A phenylalanine flanked by glutamates sits on a helix near the C-terminal end of our target, a helix-turn-helix transcriptional regulator from Methanobrevibacter. The site around it also takes in a second helix and a loop carrying lysine and arginine.

The target sequence: MALEEKLYGNQFERNIVGSAIKSISNKWTFYILKDLFLGKKRFTQFQENRPNLDNKSLSRCLKSMENNNLIEKKINNHETEYFLTSKGMKLNKILYELIIFALDTHDGDFYTNEEIMFIKETYIDILNL

The starting minibinder, 67 residues long: MRSFEELRERLLRKAAELAKDIKDDDELYEVVERFYRGFGLDTDDSGETPEELVRKAFERVKEIIAE

Every structure and binding effect described here is predicted by computation, not measured.

At the start, the binder's first two helices lie against the target helix that carries this phenylalanine, Phe118, and the loop after them reaches the target's Lys40 and Arg42. All substitutions are in the binder. Each mutant is built on, and compared with, the best design so far, called the reference.

What does alanine 15 to leucine do? Its predicted effect is strongly positive, and this mutant becomes the reference. The alanine, in the first helix, makes no lasting contact, whereas leucine reaches the target's Phe118. Covering that nonpolar ring probably explains the gain.

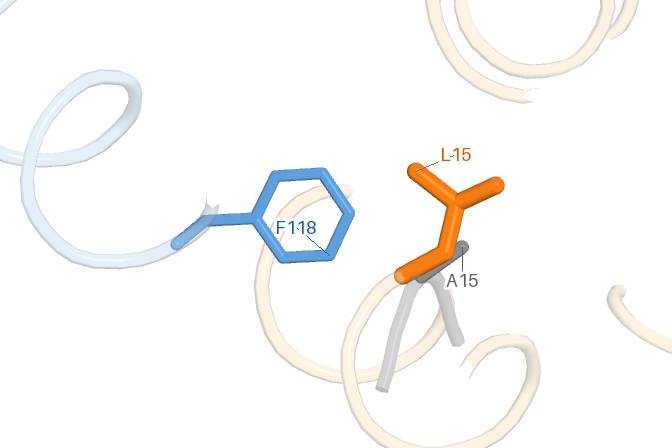
Alanine 15 (gray) to leucine (orange), with the target's Phe118 in blue. These views use one predicted model apiece and draw its polar contacts as dashes; a bond that most other predictions lack is treated as absent in the text.

How about phenylalanine 4 to lysine, leucine 18 to tyrosine and aspartate 45 to leucine together? The predicted effect is negative. In the first helix, Lys4 meets the target's Gly39, and Tyr18 keeps the target's Glu114 and Phe118 but loses Glu115. In the loop, Leu45 gives up a salt bridge to the target's Arg42. The blame cannot be assigned to any one change.

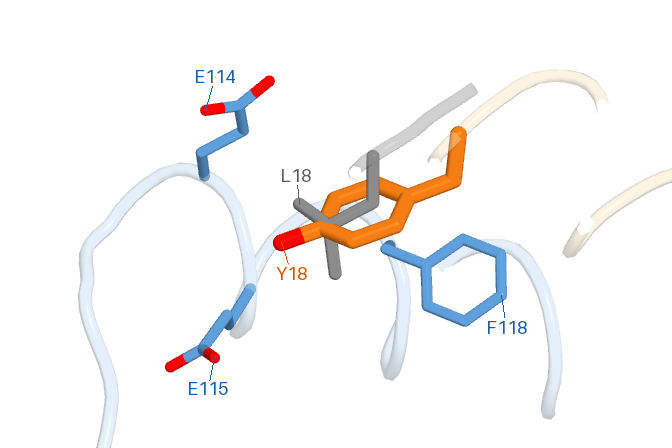
Leucine 18 to tyrosine, with the target's Glu114, Glu115 and Phe118.

What comes of phenylalanine 35 to lysine? A large negative effect is predicted. From the second helix, the ring rests against the target's Tyr111, Glu115, Phe118 and Ile119. The lysine cannot be placed reliably, but a charged chain is presumably a poor substitute on this largely nonpolar patch.

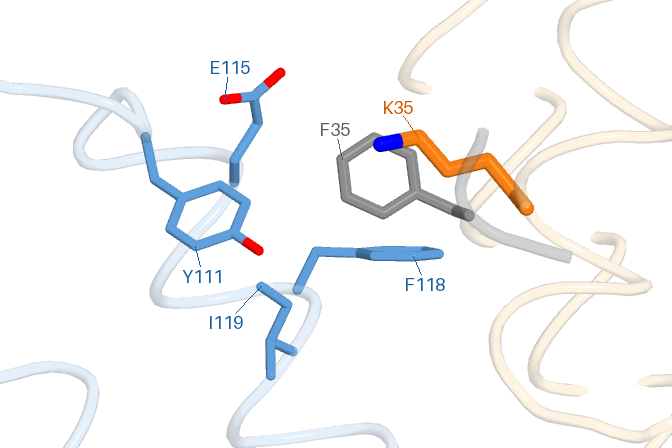
Phenylalanine 35 to lysine, with the target's Tyr111, Glu115, Phe118 and Ile119.

Does aspartate 44 to tyrosine matter? The predicted effect is neutral, so the reference stands. This loop position goes from no stable contact to touching the target's Gly39, which apparently adds little.

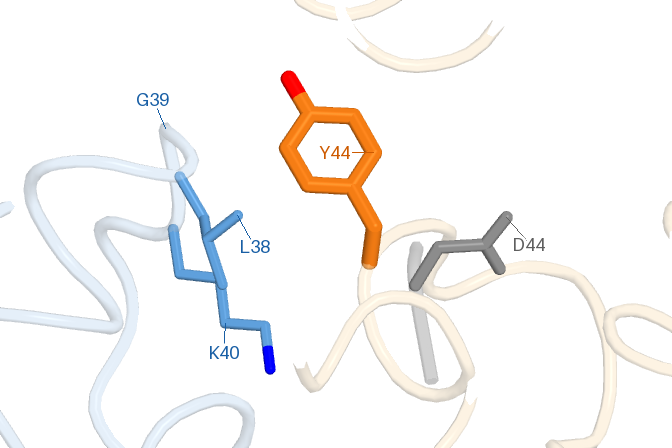
Aspartate 44 to tyrosine, near the target's Leu38, Gly39 and Lys40.

And leucine 7 to asparagine? The prediction is strongly positive, giving a new reference. Leucine, in the first helix, touches the target's Leu38, Asp125 and Ile126. Asparagine instead hydrogen-bonds to the target's backbone at Phe37 and Leu38, where a helix ends. Helix ends often leave carbonyls unpaired, which may be why an amide suits this spot. The binder's Met1 and Phe4 also gain contacts.

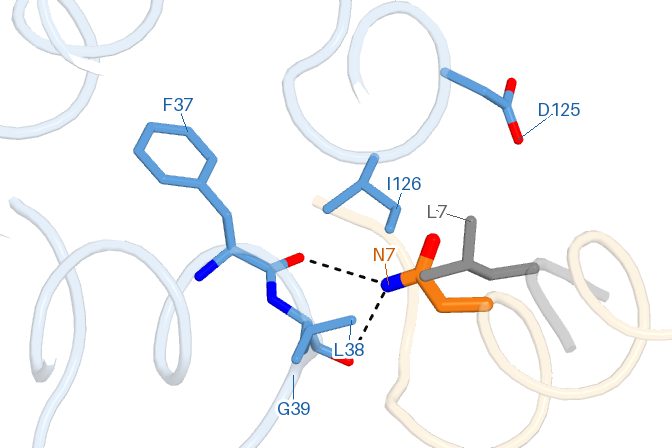
Leucine 7 to asparagine, with the target's Phe37, Leu38, Asp125 and Ile126.

What follows from arginine 2 to phenylalanine plus proline 50 to histidine? The pair has a negative predicted effect. Near the binder's N-terminus, Arg2 holds the target's Asp125 through a salt bridge and a backbone hydrogen bond, while Phe2 only grazes the target's Leu38 and Gly39. His50, in the third helix, leans on the target's Asn49. The lost polar bonds are a plausible cause, though neither substitution is tested alone.

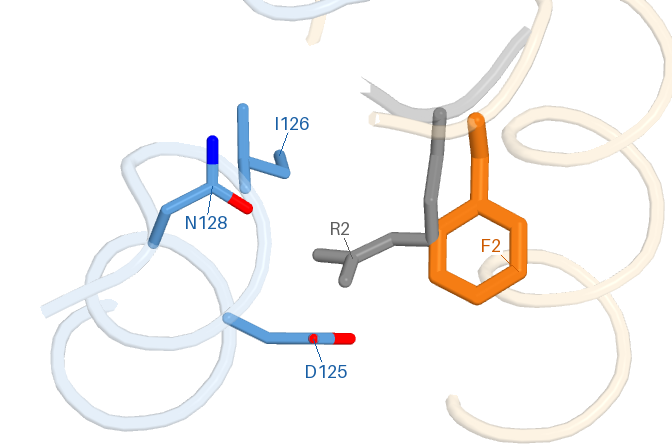
Arginine 2 to phenylalanine, with the target's Asp125, Ile126 and Asn128.

How does lysine 14 to arginine fare? Essentially no effect is predicted, and lysine stays. Both side chains reach from the first helix to the target's Phe118, Thr122 and Asp125. Arginine adds a hydrogen bond to Thr122 and a salt bridge to Asp125, so the contacts do not explain the flat result.

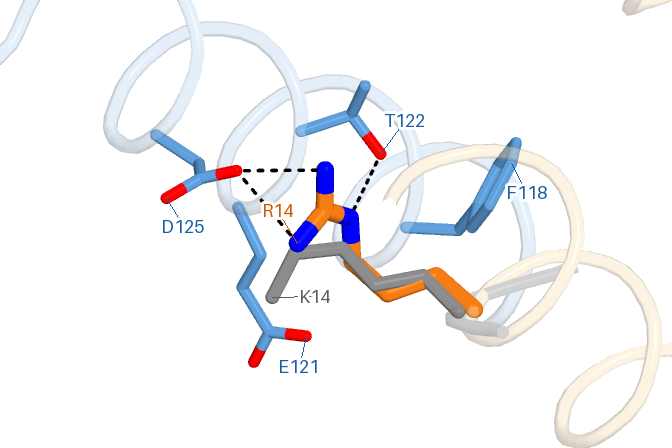
Lysine 14 to arginine, with the target's Phe118, Thr122 and Asp125.

What about leucine 41 to valine with aspartate 45 to leucine? These loop substitutions come out negative in the prediction. Either residue at position 41 merely brushes the target's Leu38. Leu45 still lies against the target's Arg42 and Gln45 but cannot form the salt bridge, which may contribute to the decline.

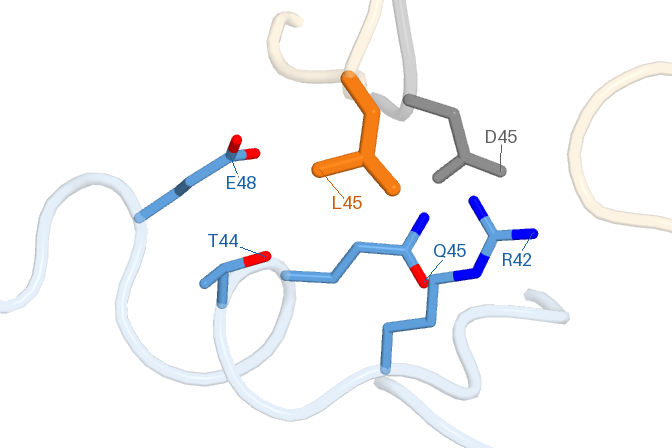
Aspartate 45 to leucine, with the target's Arg42 and Gln45.

Where do leucine 41 to phenylalanine and aspartate 44 to serine lead? The predicted effect is positive, and both enter the reference. The larger Phe41 settles against the target's Leu38, and Ser44 gains a backbone hydrogen bond with the target's Glu48. Either could outweigh the hydrogen bond lost between the binder's Thr43 and the target's Lys40.

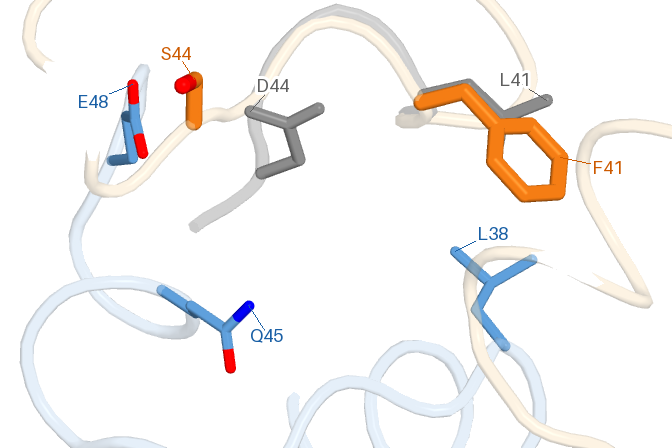
Leucine 41 to phenylalanine and aspartate 44 to serine, with the target's Leu38, Gln45 and Glu48.

Does leucine 18 to threonine change anything? Its predicted effect is negligible, and it is not kept. The shorter side chain loses the target's Glu114 but retains Phe118, suggesting that the glutamate contact counts for little.

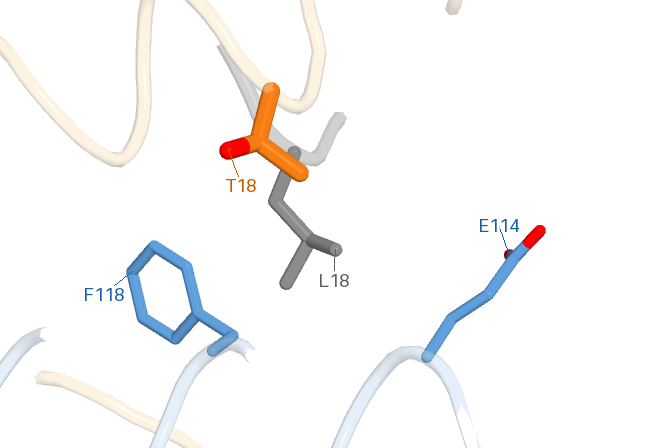
Leucine 18 to threonine, with the target's Glu114 and Phe118.

What happens with leucine 11 to valine and aspartate 45 to phenylalanine? The prediction is neutral, leaving the reference unchanged. In the first helix, Val11 engages the target's Thr122 and Ile126, where leucine only skims the surface. Phe45 trades the salt bridge with the target's Arg42 for contact with its Gln45. A gain and a loss may cancel, or the bridge may be dispensable.

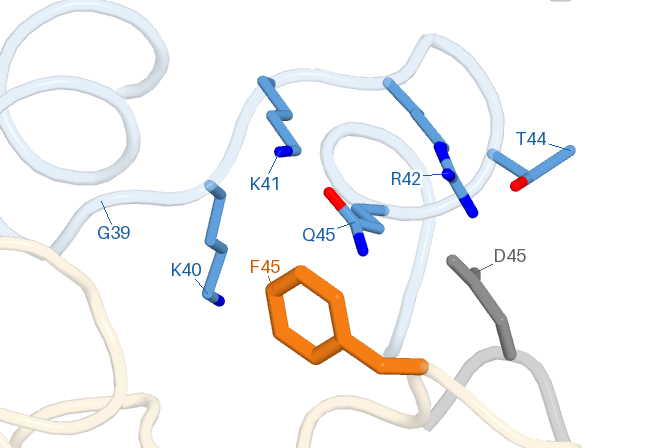
Aspartate 45 to phenylalanine, with the target's Lys40, Arg42 and Gln45.

How do arginine 10 to tryptophan, leucine 15 to isoleucine and threonine 43 to arginine combine? Their predicted effect is strongly negative. In the first helix, Trp10 forfeits a salt bridge to the target's Asp125, while Ile15 still touches its Phe118. In the loop, Arg43 pairs with the target's Asp35 but sits close to its positively charged Lys40 and Arg50. Repulsion and the lost bridge are both suspects.

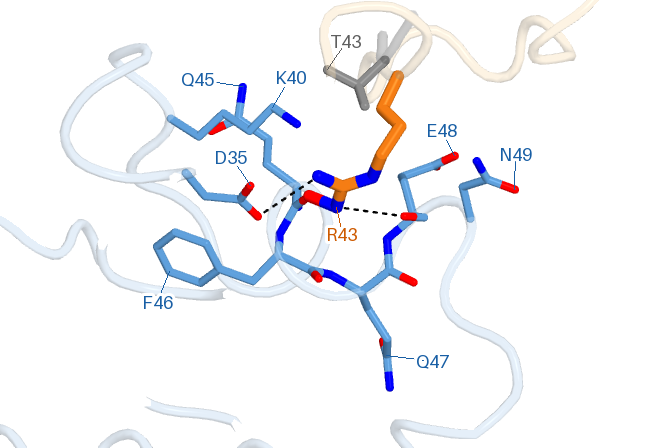
Threonine 43 to arginine, with the target's Asp35, Lys40, Glu48 and Asn49.

And leucine 11 to lysine? A strongly negative effect is predicted. Lysine reaches the target's Thr122 and Ile126, as valine does, but probably pays for bringing a charge into mostly nonpolar surroundings. The binder's loop also loses contacts with the target's Leu38 and Lys40.

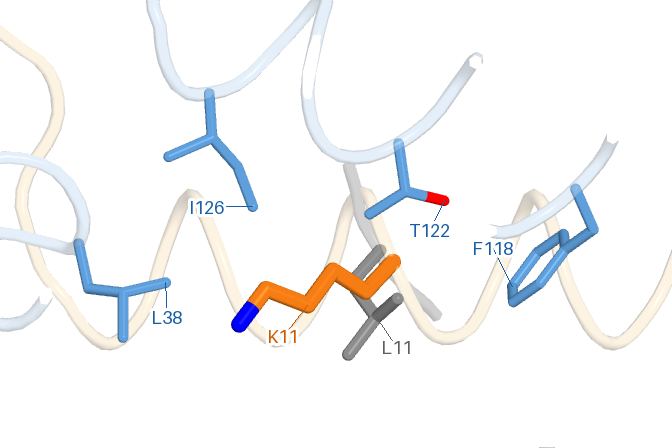
Leucine 11 to lysine, with the target's Leu38, Phe118, Thr122 and Ile126.

What do phenylalanine 4 to isoleucine and arginine 10 to histidine bring? Together their predicted effect is negative. Ile4 preserves contact with the target's Gly39 and Lys40. His10 offers the target's Asp125 a hydrogen bond in place of a salt bridge, and the binder's Arg2 loses its own bridge there, so weaker charge pairing is a likely cause.

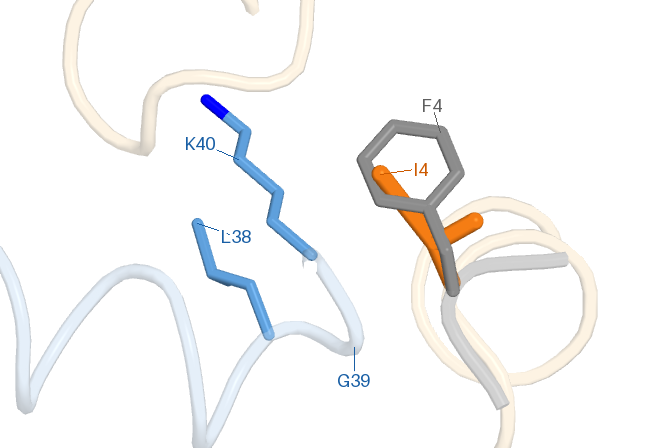
Phenylalanine 4 to isoleucine, with the target's Leu38, Gly39 and Lys40.

Does arginine 34 to lysine make a difference? None of note is predicted, and arginine remains. From the second helix, either residue forms a salt bridge with the target's Glu115. Lysine's extra contact with the target's Tyr111 seems to add little.

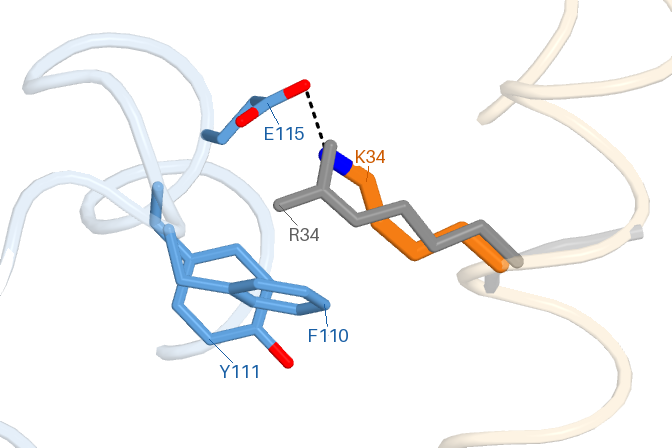
Arginine 34 to lysine, with the target's Tyr111 and Glu115.

What of phenylalanine 4 to tyrosine, leucine 11 to phenylalanine and leucine 18 to phenylalanine? The predicted effect is positive, and all three join the reference. Tyr4 stays beside the target's Gly39 and Lys40. Phe11 turns glancing contacts with the target's Phe118 and Thr122 into firm ones, and Phe18 spans the target's Glu114, Glu115 and Phe118. Fuller packing around Phe118 may be responsible, though no single substitution can take the credit.

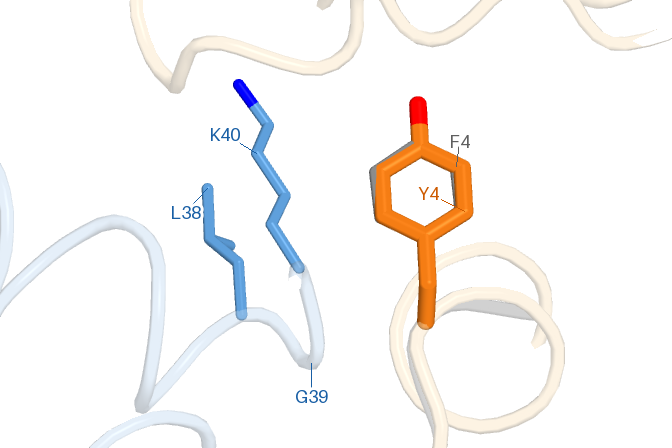
Phenylalanine 4 to tyrosine, with the target's Leu38, Gly39 and Lys40.

How does leucine 15 to arginine turn out? The predicted effect is large and negative, so leucine stays. Arginine still lies against the target's Phe118, but its charge probably suits that spot poorly. The binder's Met1 also loses the target's Leu84, and the binder's Arg2 loses hydrogen bonds to the target's Asp125 and Asn128.

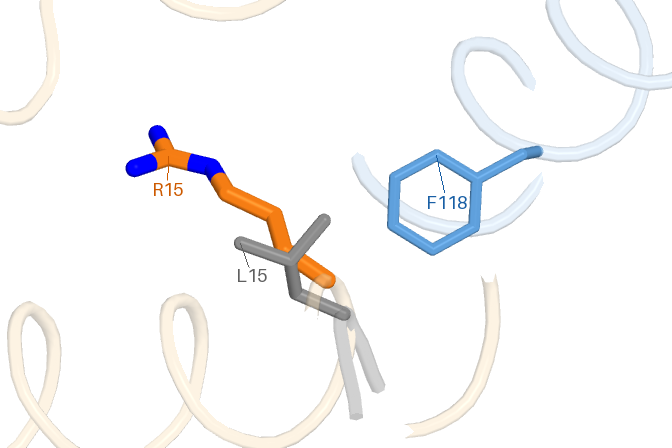
Leucine 15 to arginine, with the target's Phe118.

The best design overall carries Tyr4, Asn7, Phe11, Leu15, Phe18, Phe41 and Ser44, and the predicted effect relative to the start is strongly positive.

Its sequence: MRSYEENRERFLRKLAEFAKDIKDDDELYEVVERFYRGFGFDTSDSGETPEELVRKAFERVKEIIAE

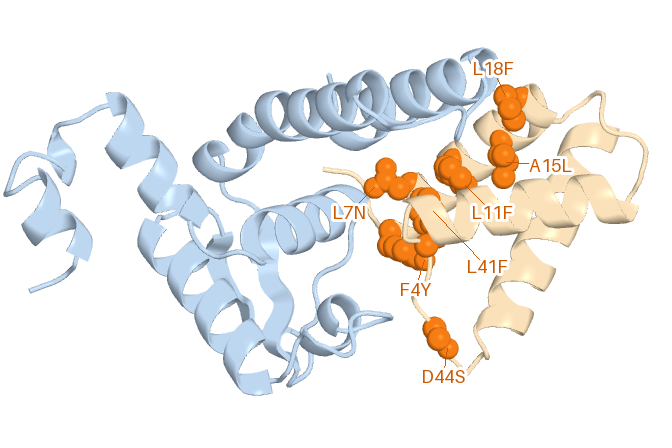
The final complex, with the target in pale blue, the binder in pale orange and side chains that differ from the start as orange spheres.

Against this target, the predictions favor a nonpolar cover for Phe118 and its neighbors. The binder's Leu15 and Phe35 have the clearest support, and its Phe39 contacts the same target helix. Rings at binder positions 11 and 18, and at 41 against the target's Leu38, are favored as parts of combinations. Position 7 does much better with asparagine, which bonds to the target's backbone, than with leucine.

Around that core, the predictions lean toward complementary charges: binder arginines at 2 and 10 for the target's Asp125, arginine or lysine at 34 for its Glu115 and, less certainly, aspartate at 45 for its Arg42. They argue against positive charges at binder positions 11, 15 and 35, and possibly at 43, next to the target's Lys40.